# Shaping an antibody to the copper-binding face of CopZ

The surface this antibody covered on CopZ, a copper resistance protein from Enterococcus, centred on a pair of cysteines where a loop runs into a helix. Charged side chains lined the helix, and neighbouring loops and strands added a leucine and two lysines.

The target sequence: MEKTVEMAGLSCEGCAANVRERFEAVAGVQSVSIDLSRKTATVTSDQVVDKAALDQALADTKYKIVNELA

The starting antibody Fv: VH: QVQLQESGPGLVKPSETLSLTCTVSGYSIEDIAYLGWIRQPPGKGLEWIGSIVDDGYTLYNPSLKTRVTISVDTSKNQFSLKLSSVTAADTAVYYCARSYDGEFADEEEDIHGFDIWGQGTMVTVSS VL: QSALTQPPSASGSPGQSVTISCTGTSSNIGGYSFVSWYQQHPGKAPKLMIYEDSKRPSGVPDRFSGSKSGNTASLTVSGLQAEDEADYYCSSWDRNYGGVFGGGTKLTVL

Numbering runs sequentially along each chain, not by an antibody scheme. Every structure and binding effect here is a computed estimate, and none was measured. Each round mutated the parent sequence, meaning the best design up to that point.

## Round 1

Heavy-chain Asp54→Gly, Tyr57→Arg and Asp110→Asn with light-chain Phe34→Ile: a probable impairment. In the parent, the two aspartates formed salt bridges with target Lys62 and Lys39, Tyr57 hydrogen-bonded to target Glu21, and Phe34 lay against target Leu36 and Ser37. The variant could not be placed reliably on CopZ, perhaps because so many anchors changed at once.

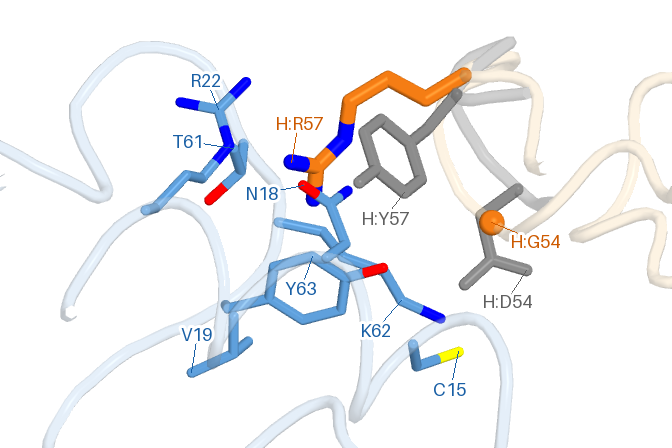
Heavy-chain Tyr57→Arg and Asp54→Gly overlaid on the parent's pose near target Asn18 and Lys62, with old side chains gray, new ones orange and target residues blue. Here and below, any dashes link polar atoms that lie close in one sampled model; some don't hold up in repeat predictions, and the text doesn't count them.

## Round 2

Combining heavy-chain Ala33→Ser, Asp54→Ala and Tyr57→Arg with light-chain Ser33→Gly was predicted to hurt binding. Both residues at position 33 had only grazed the target, so the likelier costs were the salt bridge to target Lys62 and the tyrosine on the helix. Again, no dependable pose emerged.

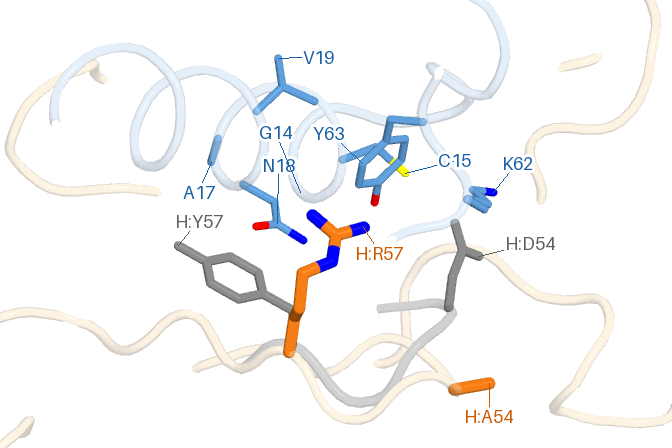
Heavy-chain Tyr57→Arg and Asp54→Ala overlaid on the parent's pose near target Asn18 and Lys62.

## Round 3

Heavy-chain Leu59→Asn was binding-neutral in the prediction. The CDR-H2 leucine had rested on target Gly14, whereas asparagine only brushed Gly14 and Ala17. Heavy-chain Ala33 gained contact with target Cys12, possibly offsetting that small loss.

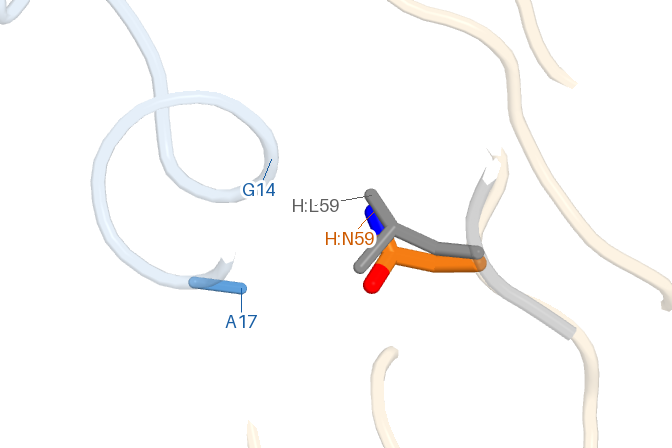
Heavy-chain Leu59→Asn beside target Gly14 and Ala17.

## Round 4

Consider heavy-chain Tyr34→Glu, Glu103→Tyr and His112→Asn with light-chain Arg95→Ser, which together left predicted binding about the same. Glu34 kept contact with target Cys12 but not Gly14. Asn112 traded histidine's hydrogen bond to the target Ser11 backbone for one to Cys12, and lost Leu36. Ser95 removed a positive charge near target Arg20, which may have balanced the thinner packing. Position 103 made no lasting contact either way.

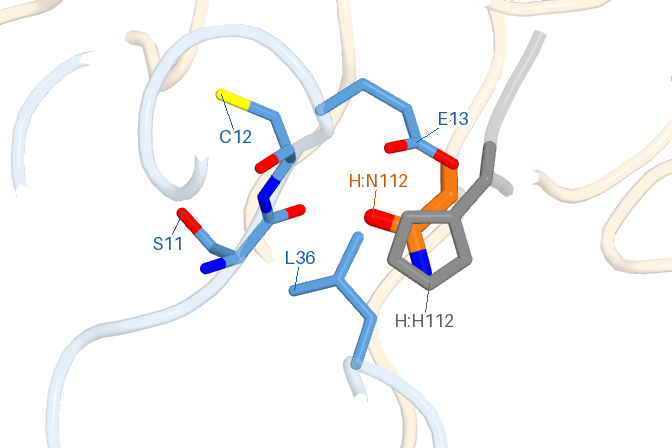
Heavy-chain His112→Asn near target Ser11, Cys12 and Leu36.

## Round 5

Once heavy-chain Asp55→Ile and Leu59→Lys were in the sequence, expected affinity was lower. Asp55 had skimmed target Asn18, Asp60 and Thr61, while Leu59 had covered Gly14. A charged lysine may suit that small nonpolar patch poorly, but without a trustworthy pose the cause stayed open.

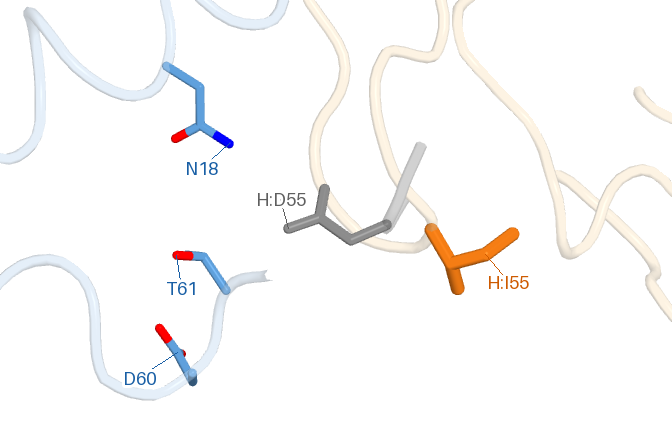
Heavy-chain Asp55→Ile near target Asn18, Asp60 and Thr61.

## Round 6

Heavy-chain Tyr57→Thr with light-chain Trp93→Tyr: a probable setback for binding. Both original rings lay along the target helix, Tyr57 on Asn18 and Glu21, and Trp93 on Glu13 and Ala17. Smaller side chains would presumably cover less of it, though the variant's placement was too uncertain to tell.

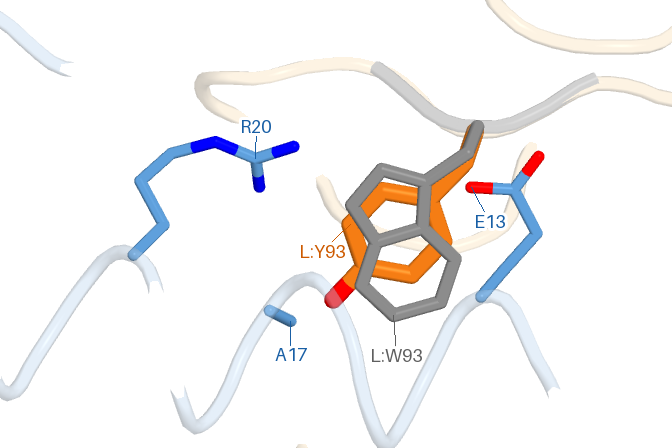
Light-chain Trp93→Tyr overlaid on the parent's pose near target Glu13, Ala17 and Arg20.

## Round 7

The heavy-chain Asp55→Leu and His112→Gln changes were modelled as neutral for binding. Glutamine preserved the hydrogen bond to the target Ser11 backbone and the contact with Cys12, but not Leu36. Leu55 made no lasting contact, while heavy-chain Asp54 gained a hydrogen bond to target Tyr63. Gains and losses apparently cancelled.

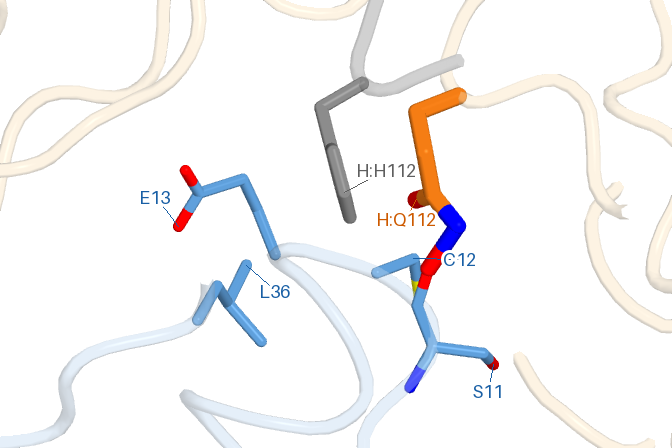
Heavy-chain His112→Gln near target Ser11, Cys12 and Leu36.

## Round 8

Heavy-chain Tyr34→Glu and His112→Tyr with light-chain Tyr32→Gly and Arg95→Tyr were a predicted gain for binding. Tyr112, in CDR-H3, lay across target Ser11, Cys12 and Leu36 and hydrogen-bonded to Lys39 and the Leu10 backbone, reaching further than histidine had. Glu34 formed a hydrogen bond with the target Gly14 backbone.

In CDR-L3, Tyr95 replaced a likely repulsion from target Arg20 with packing against it, and hydrogen-bonded to Glu24. Position 32 stayed off the interface. The two new tyrosines were plausible contributors, but neither was introduced alone. All four mutations entered the parent sequence.

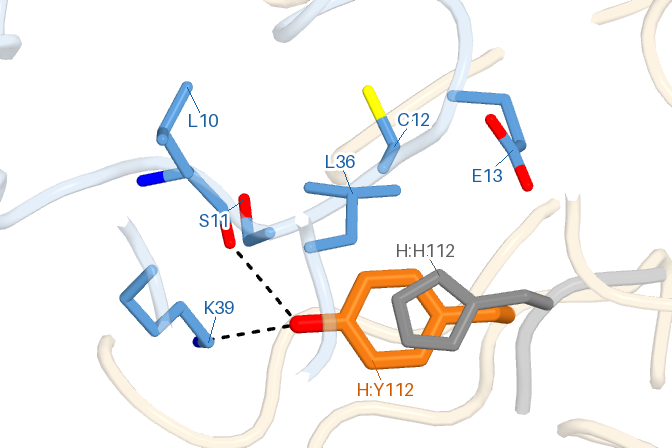
Heavy-chain His112→Tyr among target Leu10, Ser11, Cys12, Leu36 and Lys39.

## Round 9

Consider heavy-chain Asp55→Tyr and Tyr57→Pro, which tended to worsen modelled binding. In the new parent, Asp55 hydrogen-bonded to target Asn18 and formed a salt bridge with Arg22. Tyr55 instead touched target Thr61 and made a backbone hydrogen bond with Arg22. Pro57 still met target Asn18 but lost Glu21, plausibly the larger cost, since proline has neither tyrosine's reach nor its hydroxyl.

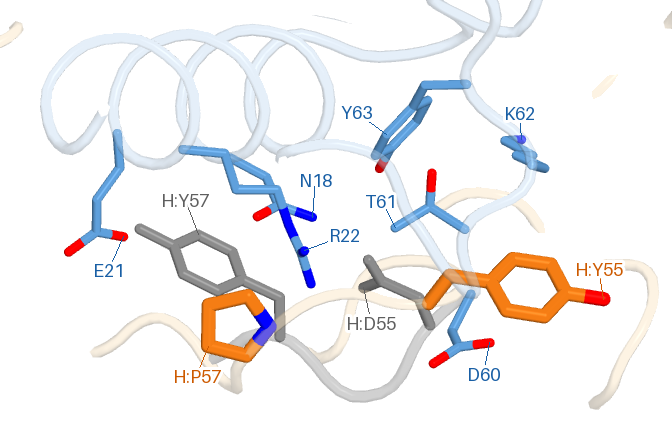
Heavy-chain Asp55→Tyr and Tyr57→Pro near target Asn18, Glu21, Arg22 and Thr61.

## Round 10

With heavy-chain Glu103→Tyr in the sequence, predicted affinity was essentially unchanged. The glutamate had only grazed target Gly9, and the tyrosine found no stable partner, although heavy-chain Asp101 lost its packing on target Ser11. The mutation was not kept.

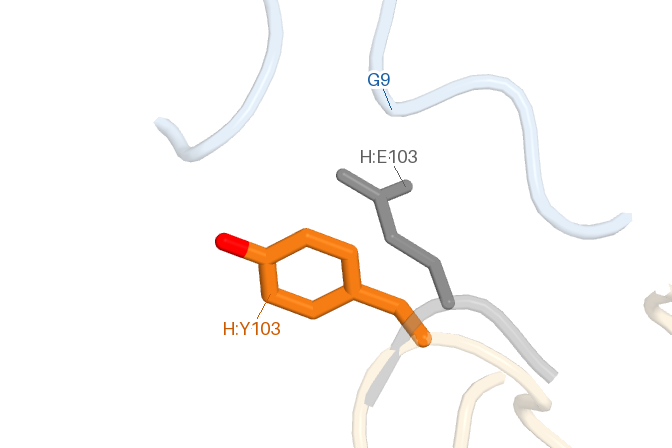
Heavy-chain Glu103→Tyr near target Gly9.

## Round 11

Heavy-chain Asp55→Glu with light-chain Tyr95→Asn: probably a wash. Glu55 gave up the bonds to target Asn18 and Arg22, and Asn95 lost Glu24 and only skimmed Arg20. Heavy-chain Asp54 gained a hydrogen bond to target Tyr63, but the contacts did not really explain why those losses cost so little.

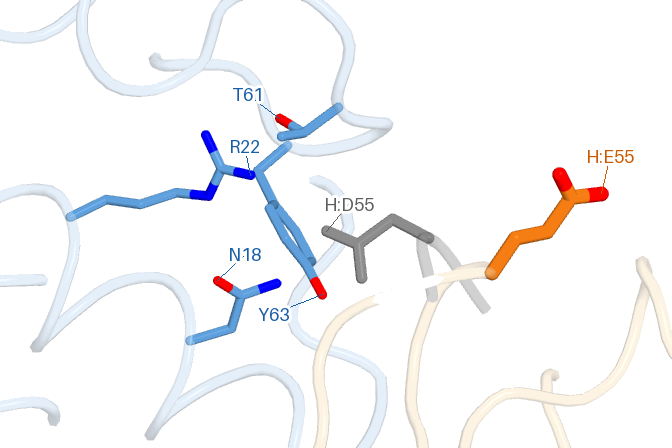
Heavy-chain Asp55→Glu near target Asn18, Arg22 and Tyr63.

## Round 12

The heavy-chain Tyr112→Glu change was predicted to hurt binding. The ring's packing and both its hydrogen bonds vanished, leaving a negative charge near target Glu13. Heavy-chain Asp54 also lost its salt bridge to target Lys62. As a lone mutation, this showed that the model preferred tyrosine here, probably for both coverage and lack of charge.

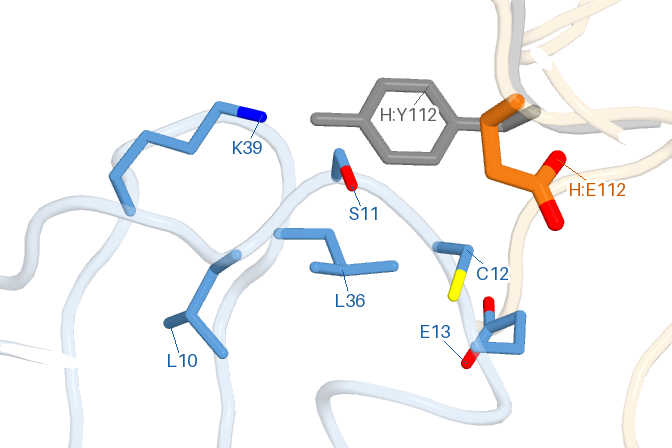
Heavy-chain Tyr112→Glu near target Cys12, Glu13, Leu36 and Lys39.

## Round 13

Heavy-chain Asp101→Ser and Gly113→Ala were a computed gain for binding. The contacts did not explain it: Asp101 had hydrogen-bonded to target Ser11 and paired with Lys62, whereas serine just brushed Ser11, and position 113 stayed off the target. Alanine is less flexible than glycine and may have steadied CDR-H3, but the two effects could not be separated. Both mutations joined the parent sequence.

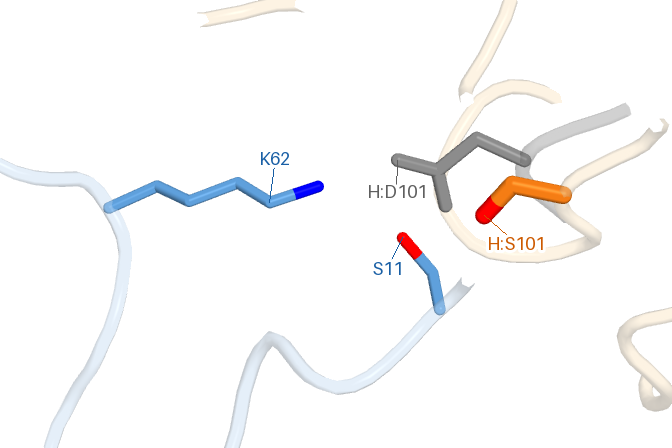
Heavy-chain Asp101→Ser near target Ser11 and Lys62.

## Round 14

Consider heavy-chain Glu103→Tyr again, which on this parent improved predicted binding. Glu103 had by now formed a salt bridge with target Lys62. Tyrosine replaced that with packing on both Lys62 and Gly9, and heavy-chain Ser101 settled against target Ser11.

A lysine's long hydrocarbon stem can make a good seat for a ring. The same mutation had been neutral in round 10, so the intervening CDR-H3 changes presumably opened this spot. Tyr103 was carried forward.

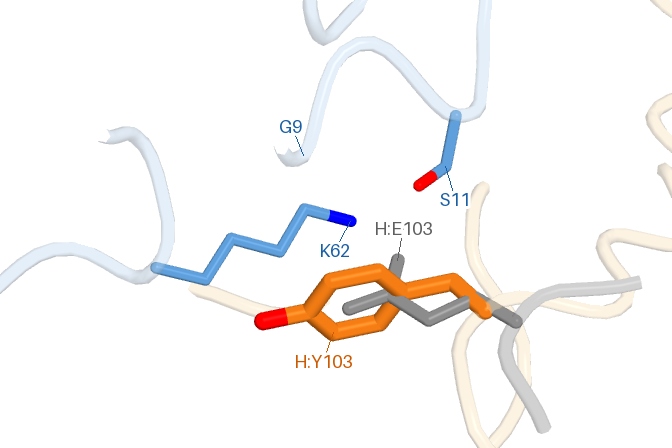
Heavy-chain Glu103→Tyr near target Gly9, Ser11 and Lys62.

## Round 15

Once heavy-chain Asp110→Thr and Tyr112→Asn were in, expected affinity was far lower. Thr110 still touched target Ser11 but could not form the salt bridge to Lys39. Asn112 kept target Cys12 and hydrogen-bonded to the Glu13 backbone, yet lost Leu10, Ser11 and Leu36. Heavy-chain Tyr103 also left target Lys62, suggesting that the damage spread along the loop.

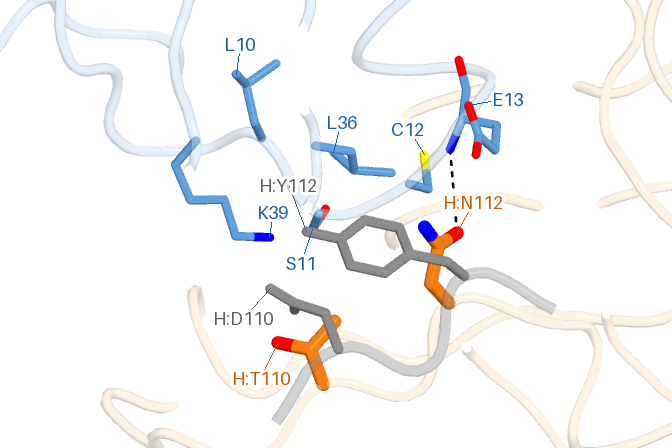
Heavy-chain Tyr112→Asn and Asp110→Thr near target Ser11, Cys12, Leu36 and Lys39.

## Round 16

Heavy-chain Asp55→Gly, Leu59→Ile and Tyr100→Arg with light-chain Phe34→Met: probably a severe impairment. Gly55 lost the hydrogen bond to target Asn18, and the flexible Met34 only grazed the Leu36 and Ser37 patch that phenylalanine had covered. Contacts at positions 59 and 100 hardly changed. Heavy-chain Asp54 lost its salt bridge to target Lys62, and no single mutation could be blamed.

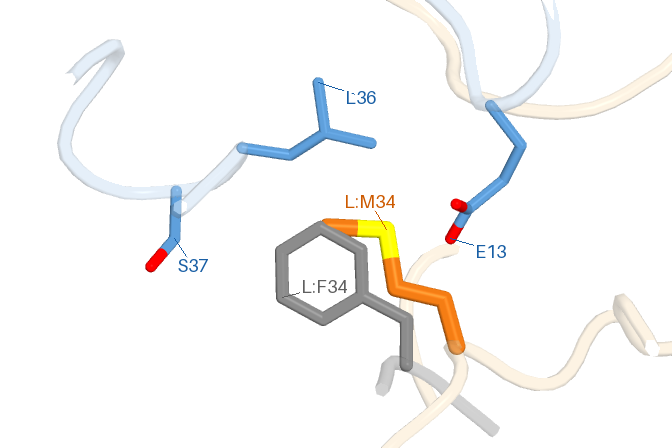
Light-chain Phe34→Met near target Glu13, Leu36 and Ser37.

## Round 17

The heavy-chain Tyr103→Ile and Tyr112→Glu changes hurt predicted binding badly. Ile103 lost target Lys62 and merely skimmed Ala8 and Gly9. This time Glu112 found a salt bridge with target Lys39, but that apparently could not make up for two lost rings and the broken pairing of heavy-chain Asp54 with target Lys62.

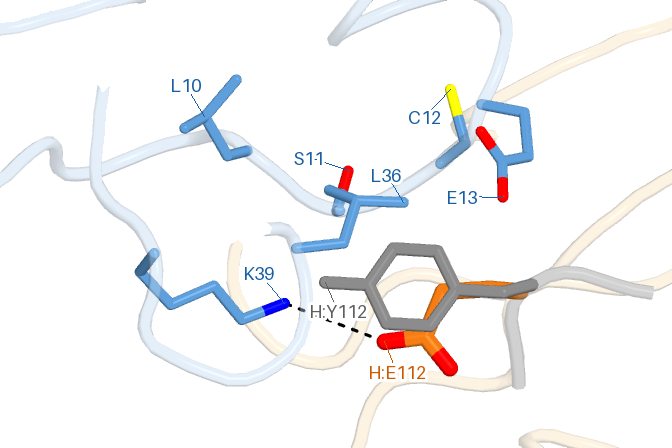
Heavy-chain Tyr112→Glu near target Ser11, Cys12, Leu36 and Lys39.

## Round 18

Heavy-chain Tyr57→Phe, Tyr100→Phe, Ser101→Asp and Tyr112→His were a large predicted loss for binding. Phe57 kept its packing on the helix but had no hydroxyl for target Glu21, and His112 lost target Leu10 and Cys12. Asp101 regained its salt bridge with target Lys62 while heavy-chain Tyr103 lost contact there, hinting that the two competed. Position 100 remained marginal.

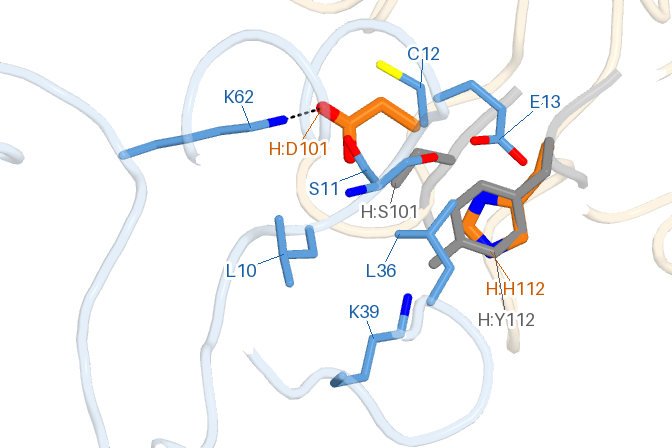
Heavy-chain Tyr112→His and Ser101→Asp near target Leu10, Ser11, Cys12 and Lys62.

## What CopZ wants from a binder

The best design came from round 14, with a confidently modelled interface and far better predicted binding than the start. It carried heavy-chain Tyr34→Glu, Asp101→Ser, Glu103→Tyr, His112→Tyr and Gly113→Ala, plus light-chain Tyr32→Gly and Arg95→Tyr.

The final sequence: VH: QVQLQESGPGLVKPSETLSLTCTVSGYSIEDIAELGWIRQPPGKGLEWIGSIVDDGYTLYNPSLKTRVTISVDTSKNQFSLKLSSVTAADTAVYYCARSYSGYFADEEEDIYAFDIWGQGTMVTVSS VL: QSALTQPPSASGSPGQSVTISCTGTSSNIGGGSFVSWYQQHPGKAPKLMIYEDSKRPSGVPDRFSGSKSGNTASLTVSGLQAEDEADYYCSSWDYNYGGVFGGGTKLTVL

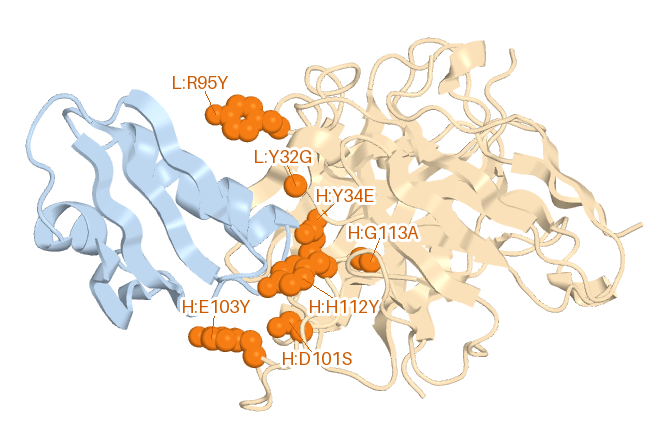
The final complex, with CopZ pale blue, the antibody pale orange and side chains that differ from the start as orange spheres.

The predictions favored aromatic cover around the cysteine loop. Heavy-chain Tyr112 spanned target Leu10 to Cys12 and Leu36, while Tyr103 covered Gly9 and Lys62, helping only once Ser101 and Ala113 were present. These two tyrosines had the support of single mutations.

The remaining preferences rested on combined changes. The better designs kept heavy-chain Asp54 and Asp110 opposite target Lys62 and Lys39, and Glu34 at the Gly14 backbone. They also kept rings at heavy-chain Tyr57, with its hydroxyl on target Glu21, and at light-chain Phe34 and Trp93, against target Leu36 and Glu13. An uncharged light-chain residue 95 suited target Arg20, while heavy-chain positions 55 and 59 tolerated some substitutions.

The predictions argued against an acid at heavy-chain position 112, against replacing Tyr57, and against trading broad aromatic contact for a lone salt bridge.